# Mutating a minibinder against an N-acetyltransferase domain-containing protein

The surface covered by the binder spanned helices, strands and loops of the target, an N-acetyltransferase domain-containing protein, and mixed aromatic and aliphatic side chains with charged ones. The binder was a 73-residue minibinder.

Target sequence: MPNLETSRLLLRRWTERDILPMSRINADPEVMQWIGDGTTRTEDQTKVFIERCEEMWETQGFGLFAVEIRETGELAGFVGLSVPTFLPEVMPSVEIGWRLGRWFWGKGIATEAAKGTLHFGFENCNLNEILSICQIGNSASERIMQKLGMYFERETIDWSCGRRVRVYAVKRQNFTV

Starting binder sequence: MVKFTDEEKEEIYQRLKESAKKKGIKVNRKKFLKYYKKVMDIYKKYPSPELEGLVDPKVMANEVLYMIKEEEN

The predicted pose of the binder on its target:
Amino acid sequence: MPNLETSRLLLRRWTERDILPMSRINADPEVMQWIGDGTTRTEDQTKVFIERCEEMWETQGFGLFAVEIRETGELAGFVGLSVPTFLPEVMPSVEIGWRLGRWFWGKGIATEAAKGTLHFGFENCNLNEILSICQIGNSASERIMQKLGMYFERETIDWSCGRRVRVYAVKRQNFTV
Amino acid sequence: MVKFTDEEKEEIYQRLKESAKKKGIKVNRKKFLKYYKKVMDIYKKYPSPELEGLVDPKVMANEVLYMIKEEEN
Repeated sequence: MPNLETSRLLLRRWTERDILPMSRINADPEVMQWIGDGTTRTEDQTKVFIERCEEMWETQGFGLFAVEIRETGELAGFVGLSVPTFLPEVMPSVEIGWRLGRWFWGKGIATEAAKGTLHFGFENCNLNEILSICQIGNSASERIMQKLGMYFERETIDWSCGRRVRVYAVKRQNFTV
Repeated sequence: MVKFTDEEKEEIYQRLKESAKKKGIKVNRKKFLKYYKKVMDIYKKYPSPELEGLVDPKVMANEVLYMIKEEEN
């Protein structure tokens, strides 16, 4: 699978060098408050996460990209595609999700990475629809979904934690770069 | 891959029974094993990096409970 580039970003596969910077992102309560039950993650848990990201790439042909800032080489977080097993009612639809370190917020990075990832999903993975799911109250992520041209589809329950979520969607025919 | 020992599987069942009781849902071991298998089949088919690194008996009990609610409504 080739890397993707945007004006500021390199969307790439994961390496062992990402464990520490990704673990610092996953240890931040402000980042993690809207993920699952809000629990932060350890370095060991982040190592497992990265291993499973690479397994997904190998088995599904899509996955979560490590997001690198091209100018500095810093890991900003991830953006990518997965089947949302925590929400069986929408399976096997593919969702797009992202998580950035707090230092990278408010700079349009998530939107930039997500646009590149949506293009990849529609053109390279031949998907016809992509979802995005956020916990109720996560207005920052919801704003990004709206900037991407996604429309609200439904409200439901995340099976893994019992929290209420909103499902947004965009169809291939309606996606504009 | 998500895997559980026999001891962890028993913990999942007990957690499921406790949470199902709070919602007025009856669960015996036969029903548990049926829906446990369905959730595990999903995990085998669709890698889930966010969940597979963190799926423990508590998370699994939640997944089984919600599958029971979805399929029996």

At the start, the binder met the target through its second helix, its third helix and the loop between them. That loop reached target residues including Met56, Val83 and Arg99, while the third helix lay against the target's Trp159 and Ser160. Each step made one mutation in the best design so far and was compared with that design. All structures and binding outcomes here came from computation, not experiment.

## Step 1: Y66H

Y66H, in the binder's third helix, left predicted affinity about the same. Tyrosine had rested against the target's Ile157, Trp159 and Gly162, whereas the smaller histidine reached only Trp159. A ring against the tryptophan may have been enough in this design. The starting sequence was retained.

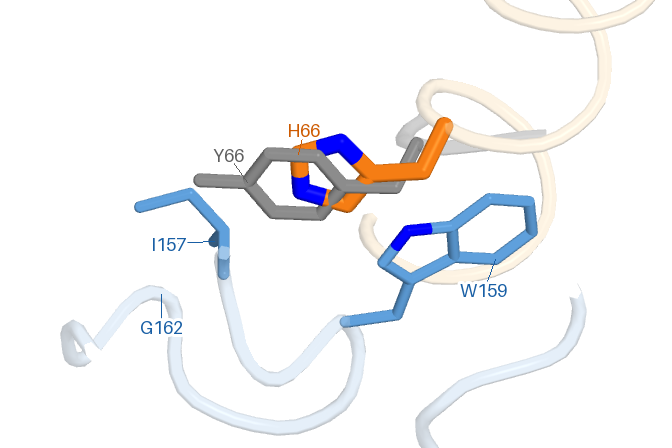
Y66H beside target Ile157, Trp159 and Gly162, with the old side chain in gray, the new one in orange and target residues in blue. Each close-up shows one of several predicted models, with close polar atoms joined by dashes; the discussion ignores those that don't recur across predictions.

## Step 2: M67F

With M67F, also in the third helix, the design ranked about level with the start. Methionine had touched the target's Trp159; phenylalanine instead met target Pro88, as did the binder's Tyr66. Meanwhile, binder Ile42 and Ser48 lost their contacts with target Thr85, and binder Leu54 left target Arg41. Gains and losses plausibly cancelled, and the mutation was not kept.

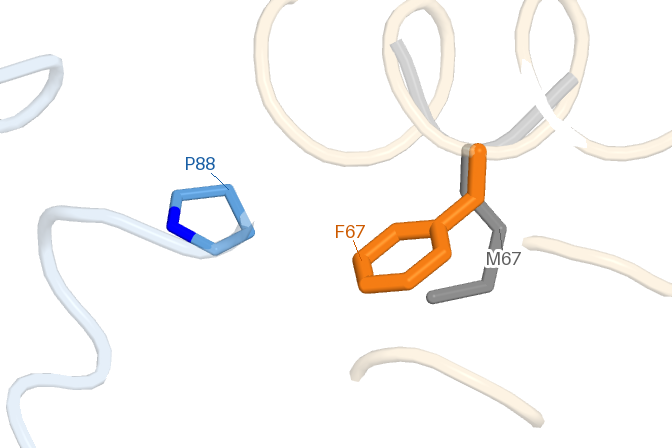
M67F near target Pro88, with the old binder laid onto the new pose.

## Step 3: P49V

The modelled interaction got stronger with P49V, in the loop between the binder's second and third helices. Proline had lain against the target's Phe49, Arg52, Cys53 and Met56. Valine gave up Phe49, held the others and reached Leu64 on a target strand, suggesting that its short, branched side chain suited this largely nonpolar patch.

Binder Glu52 also no longer sat near the like-charged target Glu55, which may have helped, although binder Glu50 lost its salt bridge to target Arg41. P49V was carried forward.

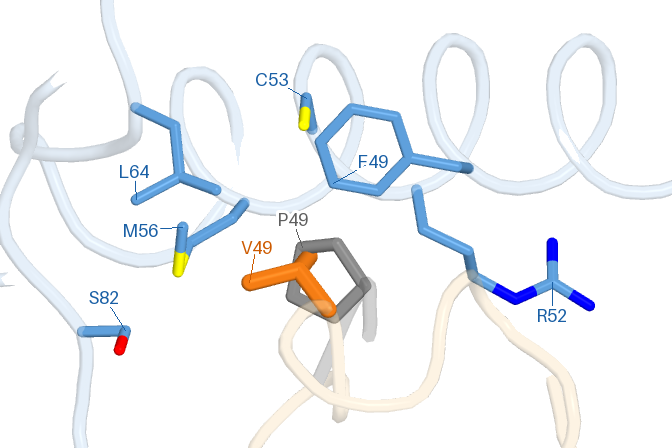
P49V among target Phe49, Arg52, Cys53, Met56 and Leu64.

## Step 4: V49L

At the same loop position, V49L lowered predicted affinity. Leucine lost valine's contacts with target Arg52, Cys53, Met56 and Leu64 and lay against target Thr85 instead, while binder Leu51 came away from target Ser160. Both side chains are hydrophobic, so shape was the likely cause: leucine is longer, branches farther from the backbone and may not have fitted. The binder kept Val49.

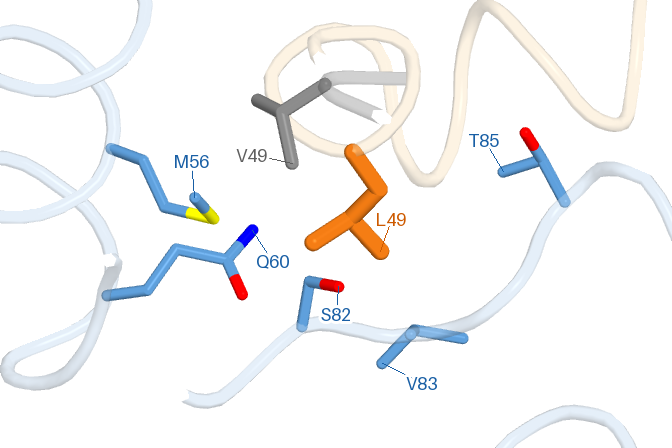
V49L with target Met56, Gln60, Ser82, Val83 and Thr85, the old binder superimposed on the new pose.

## Step 5: Y46V

Y46V, near the beginning of the same binder loop, was predicted to destabilize the complex greatly. Tyrosine had leaned on the target's Val83 and Met91. The variant could not be placed reliably on the target, so its contacts were unknown. Valine may have been too short to span the nonpolar surface covered by the ring. The mutation was dropped.

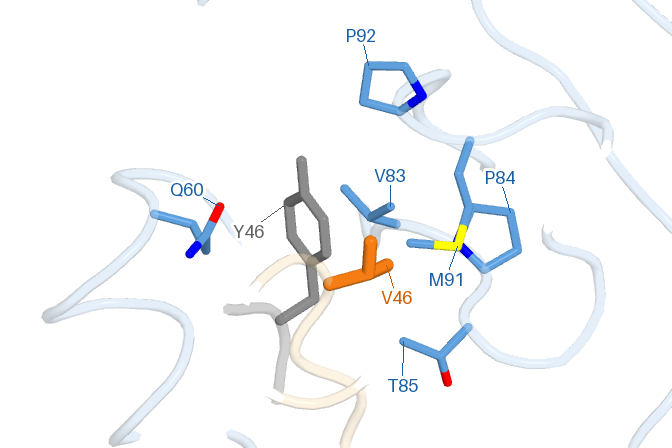
Y46V laid onto the earlier design's pose, near target Val83, Thr85, Met91 and Pro92.

## Step 6: Y46R

Arginine at that position, Y46R, ranked far lower than the best design so far. Again no dependable binding arrangement emerged. Arginine has ample length, but its flexible, charged side chain was probably a poor substitute for an aromatic ring against target Val83 and Met91. Binder Tyr46 stayed.

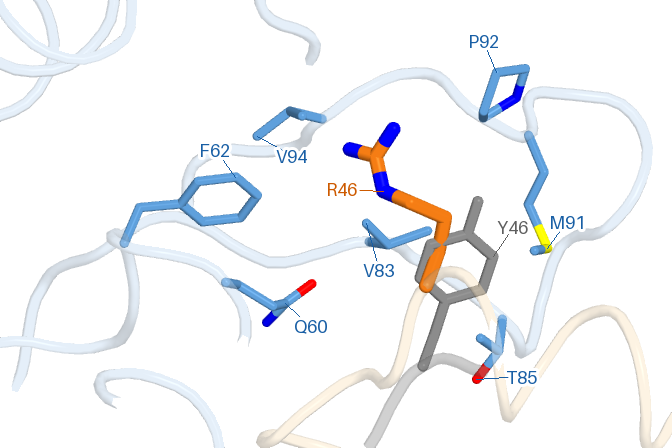
Y46R with target Gln60, Phe62, Val83, Met91 and Pro92.

## Step 7: E63D

E63D, in the third helix, was expected to reduce affinity sharply. Glutamate had lain along the target's Trp159 and Ser160, but the variant's placement was too uncertain for contacts to be assigned. Aspartate keeps the charge while being a methylene shorter and less favorable in helices, so lost reach or a less stable helix could have been responsible. The mutation was discarded.

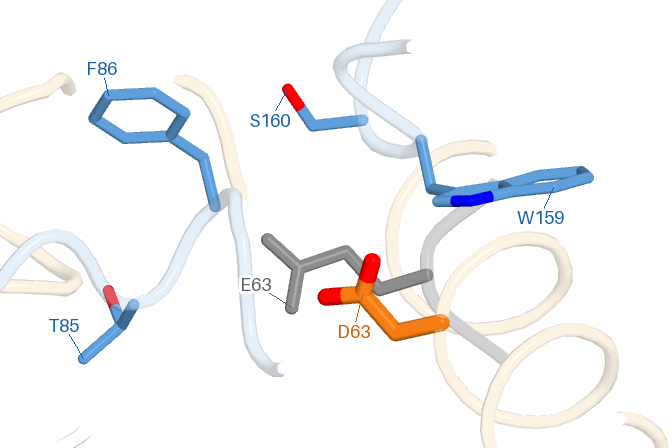
E63D near target Thr85, Phe86, Trp159 and Ser160.

## Step 8: E52N

Predicted affinity was higher after E52N, in the binder's interface loop. Glutamate had touched target Phe49 and formed a salt bridge with target Arg99. Asparagine instead lay against the target's Phe86 and hydrogen-bonded to its Asp158 and Ser160, with a further bond between the binder backbone and that of target Gly36. A neutral amide can donate a hydrogen bond to an aspartate that would repel glutamate, which may explain the preference.

The binder also shifted as a whole, so the gain need not have been purely local. Its Tyr46 reached target Pro92, its Glu50 paired with target Arg52, and its Met1 made a backbone hydrogen bond to target Glu55, while hydrogen bonds to target Gln60 and Thr85 disappeared. E52N joined P49V in the best design so far.

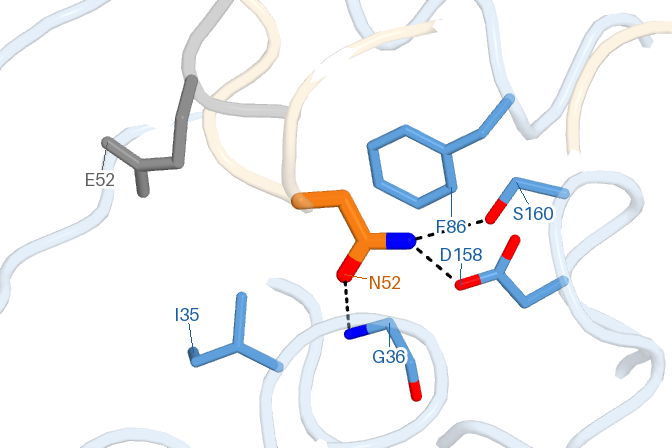
E52N with target Gly36, Phe86, Asp158 and Ser160, the old binder overlaid on the new pose.

## Step 9: Y66H

Y66H, now made alongside P49V and E52N, weakened the modelled interaction. As in step 1, histidine held on to target Trp159 but not target Ile157 or Gly162. The same local loss had been tolerated earlier, so these contacts alone did not explain the difference; perhaps the shifted binder depended more on tyrosine's broader coverage. Binder Tyr66 was retained.

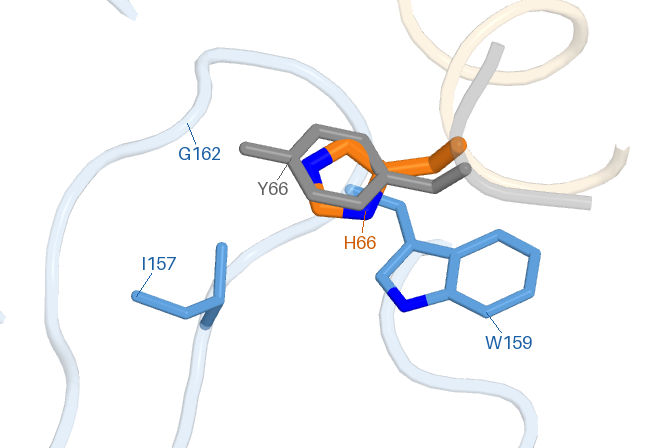
Y66H against target Ile157, Trp159 and Gly162.

## Step 10: Y46N

The loop mutation Y46N ranked lower and was not kept. Tyrosine had covered target Val83, Met91 and Pro92, but asparagine touched only Val83. Together with the valine and arginine results, this suggested that the patch favored a large aromatic side chain. The penalty was milder than theirs, but the parent design differed, so the substitutions were not directly comparable.

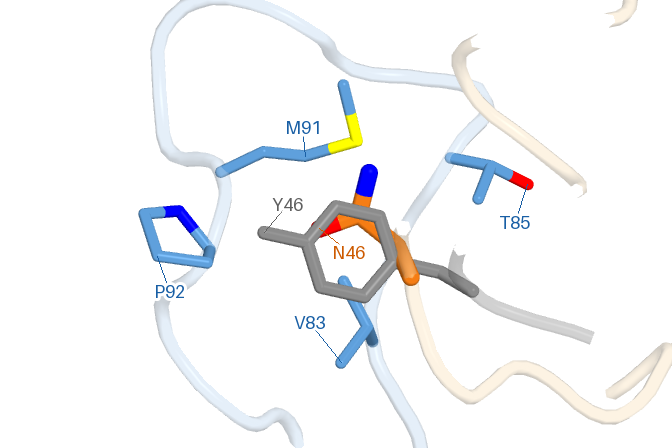
Y46N beside target Val83, Thr85, Met91 and Pro92.

## Step 11: L51F

L51F, in the same loop, made no appreciable difference to predicted affinity. Like leucine, phenylalanine sat against Leu64, Phe78, Glu95 and Gly97 on the target's strands and made a backbone hydrogen bond to target Arg99. The site apparently had room for a ring without rewarding the extra bulk. The best design so far was unchanged.

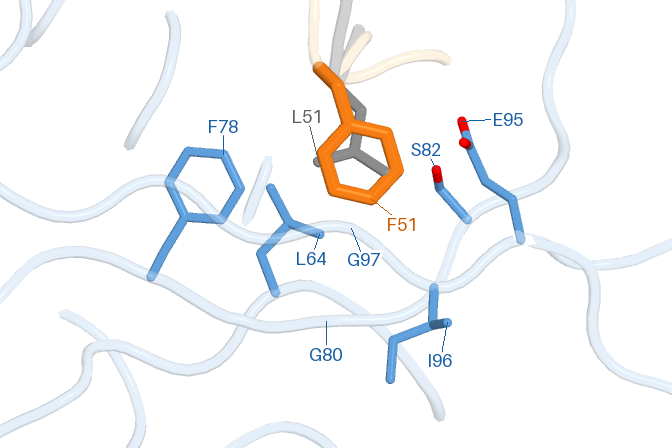
L51F among target Leu64, Phe78, Glu95 and Gly97.

## Step 12: M1R

At the binder's N-terminus, M1R made the modelled interaction much weaker. Methionine's backbone hydrogen bond to target Glu55 gave way to only a glancing contact, despite arginine's complementary charge. Binder Glu50 switched its salt bridge from target Arg52 to target Arg99, and binder Leu51 lost touch with target Phe78 and Glu95. The penalty may therefore have arisen indirectly in the interface loop, though the contacts did not clearly account for its size. The mutation was set aside.

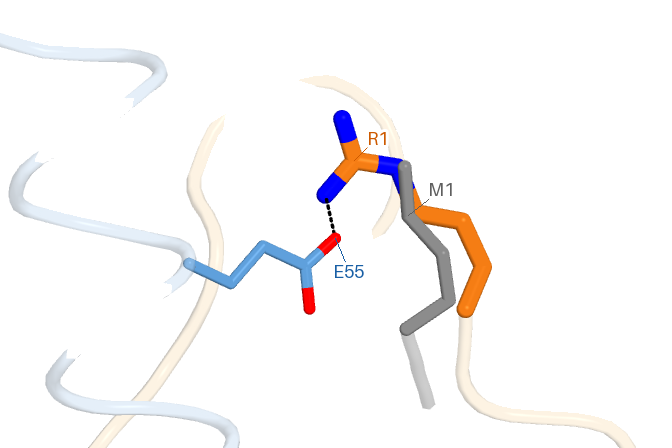
M1R next to target Glu55.

## Step 13: Y66S

Y66S, in the third helix, was predicted to destabilize the complex. Serine kept contact with target Trp159 but, like histidine, missed target Ile157 and Gly162. The salt bridge from binder Glu50 to target Arg52 and the hydrogen bond from binder Asn52 to target Ser160 also vanished. New loop contacts with target Val48 and Phe49 apparently did not compensate, and the binder kept Tyr66.

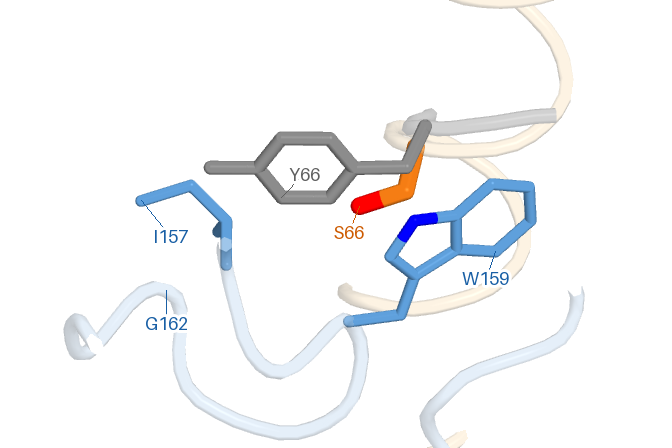
Y66S with target Ile157, Trp159 and Gly162.

## Step 14: L51M

The design ranked higher with the loop mutation L51M. Methionine preserved leucine's contacts with target Leu64, Phe78, Glu95 and Gly97 and the backbone hydrogen bond to target Arg99, so the contacts did not explain the gain. Its flexible, unbranched chain may have settled against the strands more comfortably than leucine or phenylalanine.

Binder Met1 lost its hydrogen bond to target Glu55 here too, suggesting that this loss alone had not caused the result in step 12. L51M was carried forward.

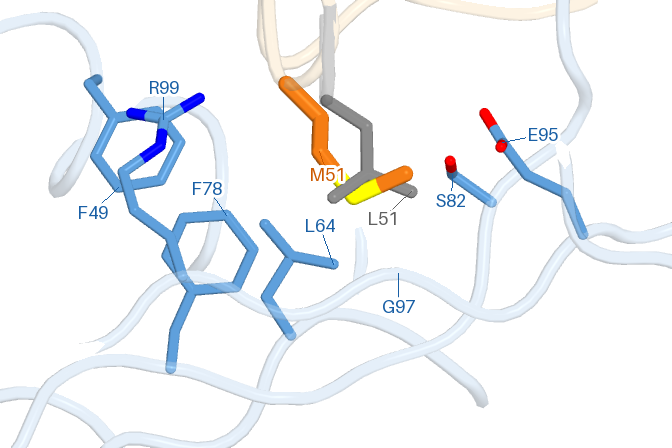
L51M among target Leu64, Phe78, Glu95, Gly97 and Arg99.

## Step 15: E63M

E63M, in the third helix, was expected to enhance affinity. Methionine retained glutamate's contacts with target Trp159 and Ser160 and added target Phe86, although binder Glu50 and Leu54 parted from target Arg41. A long, uncharged side chain probably suited these aromatic neighbors better than a carboxylate, consistent with the poor showing of the short, charged aspartate. The mutation was kept.

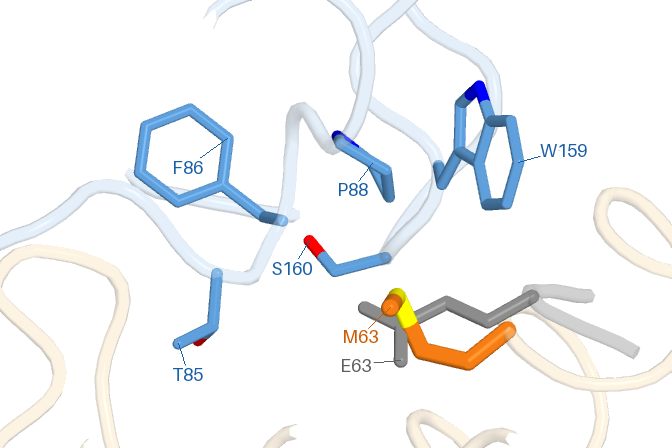
E63M beside target Phe86, Pro88, Trp159 and Ser160.

## The final design

The best design overall combined P49V, L51M, E52N and E63M. It ranked far higher than the start, and its interface was predicted with confidence.

Final binder sequence: MVKFTDEEKEEIYQRLKESAKKKGIKVNRKKFLKYYKKVMDIYKKYPSVEMNGLVDPKVMANMVLYMIKEEEN

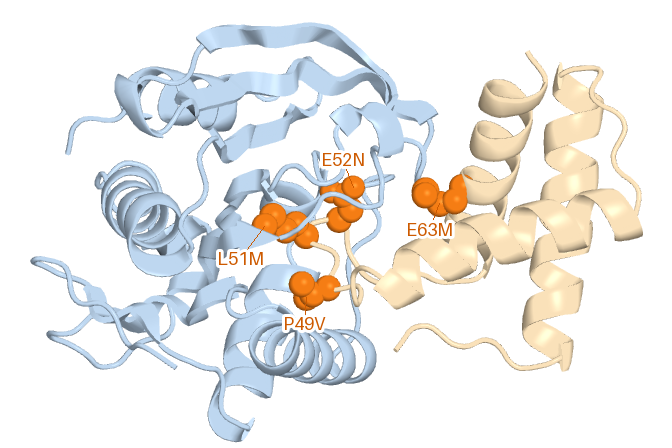
The whole final complex, with the target in pale blue, the binder in pale orange and side chains that differ from the start as orange spheres.

## What this target wanted from a binder

In the binder's interface loop, the predictions favored nonpolar side chains of particular shapes: aromatic Tyr46 over target Val83, Met91 and Pro92; compact Val49 against target Cys53, Met56 and Leu64; and flexible Met51 on the strands around target Phe78. At binder position 52 they preferred a neutral amide able to hydrogen-bond to target Asp158.

In the third helix, they favored long, nonpolar Met63 against target Phe86 and Trp159, and the broad ring of Tyr66 across target Ile157, Trp159 and Gly162. Binder Ile42 and Asn62 contacted the target in both the starting and final designs but were never varied.

The predictions argued against valine, asparagine or arginine at binder position 46, leucine at 49, aspartate at 63, arginine at 1 and, once the loop had changed, smaller residues at 66. Phenylalanine at 51 or 67 brought no computed benefit, suggesting that fit mattered more than bulk.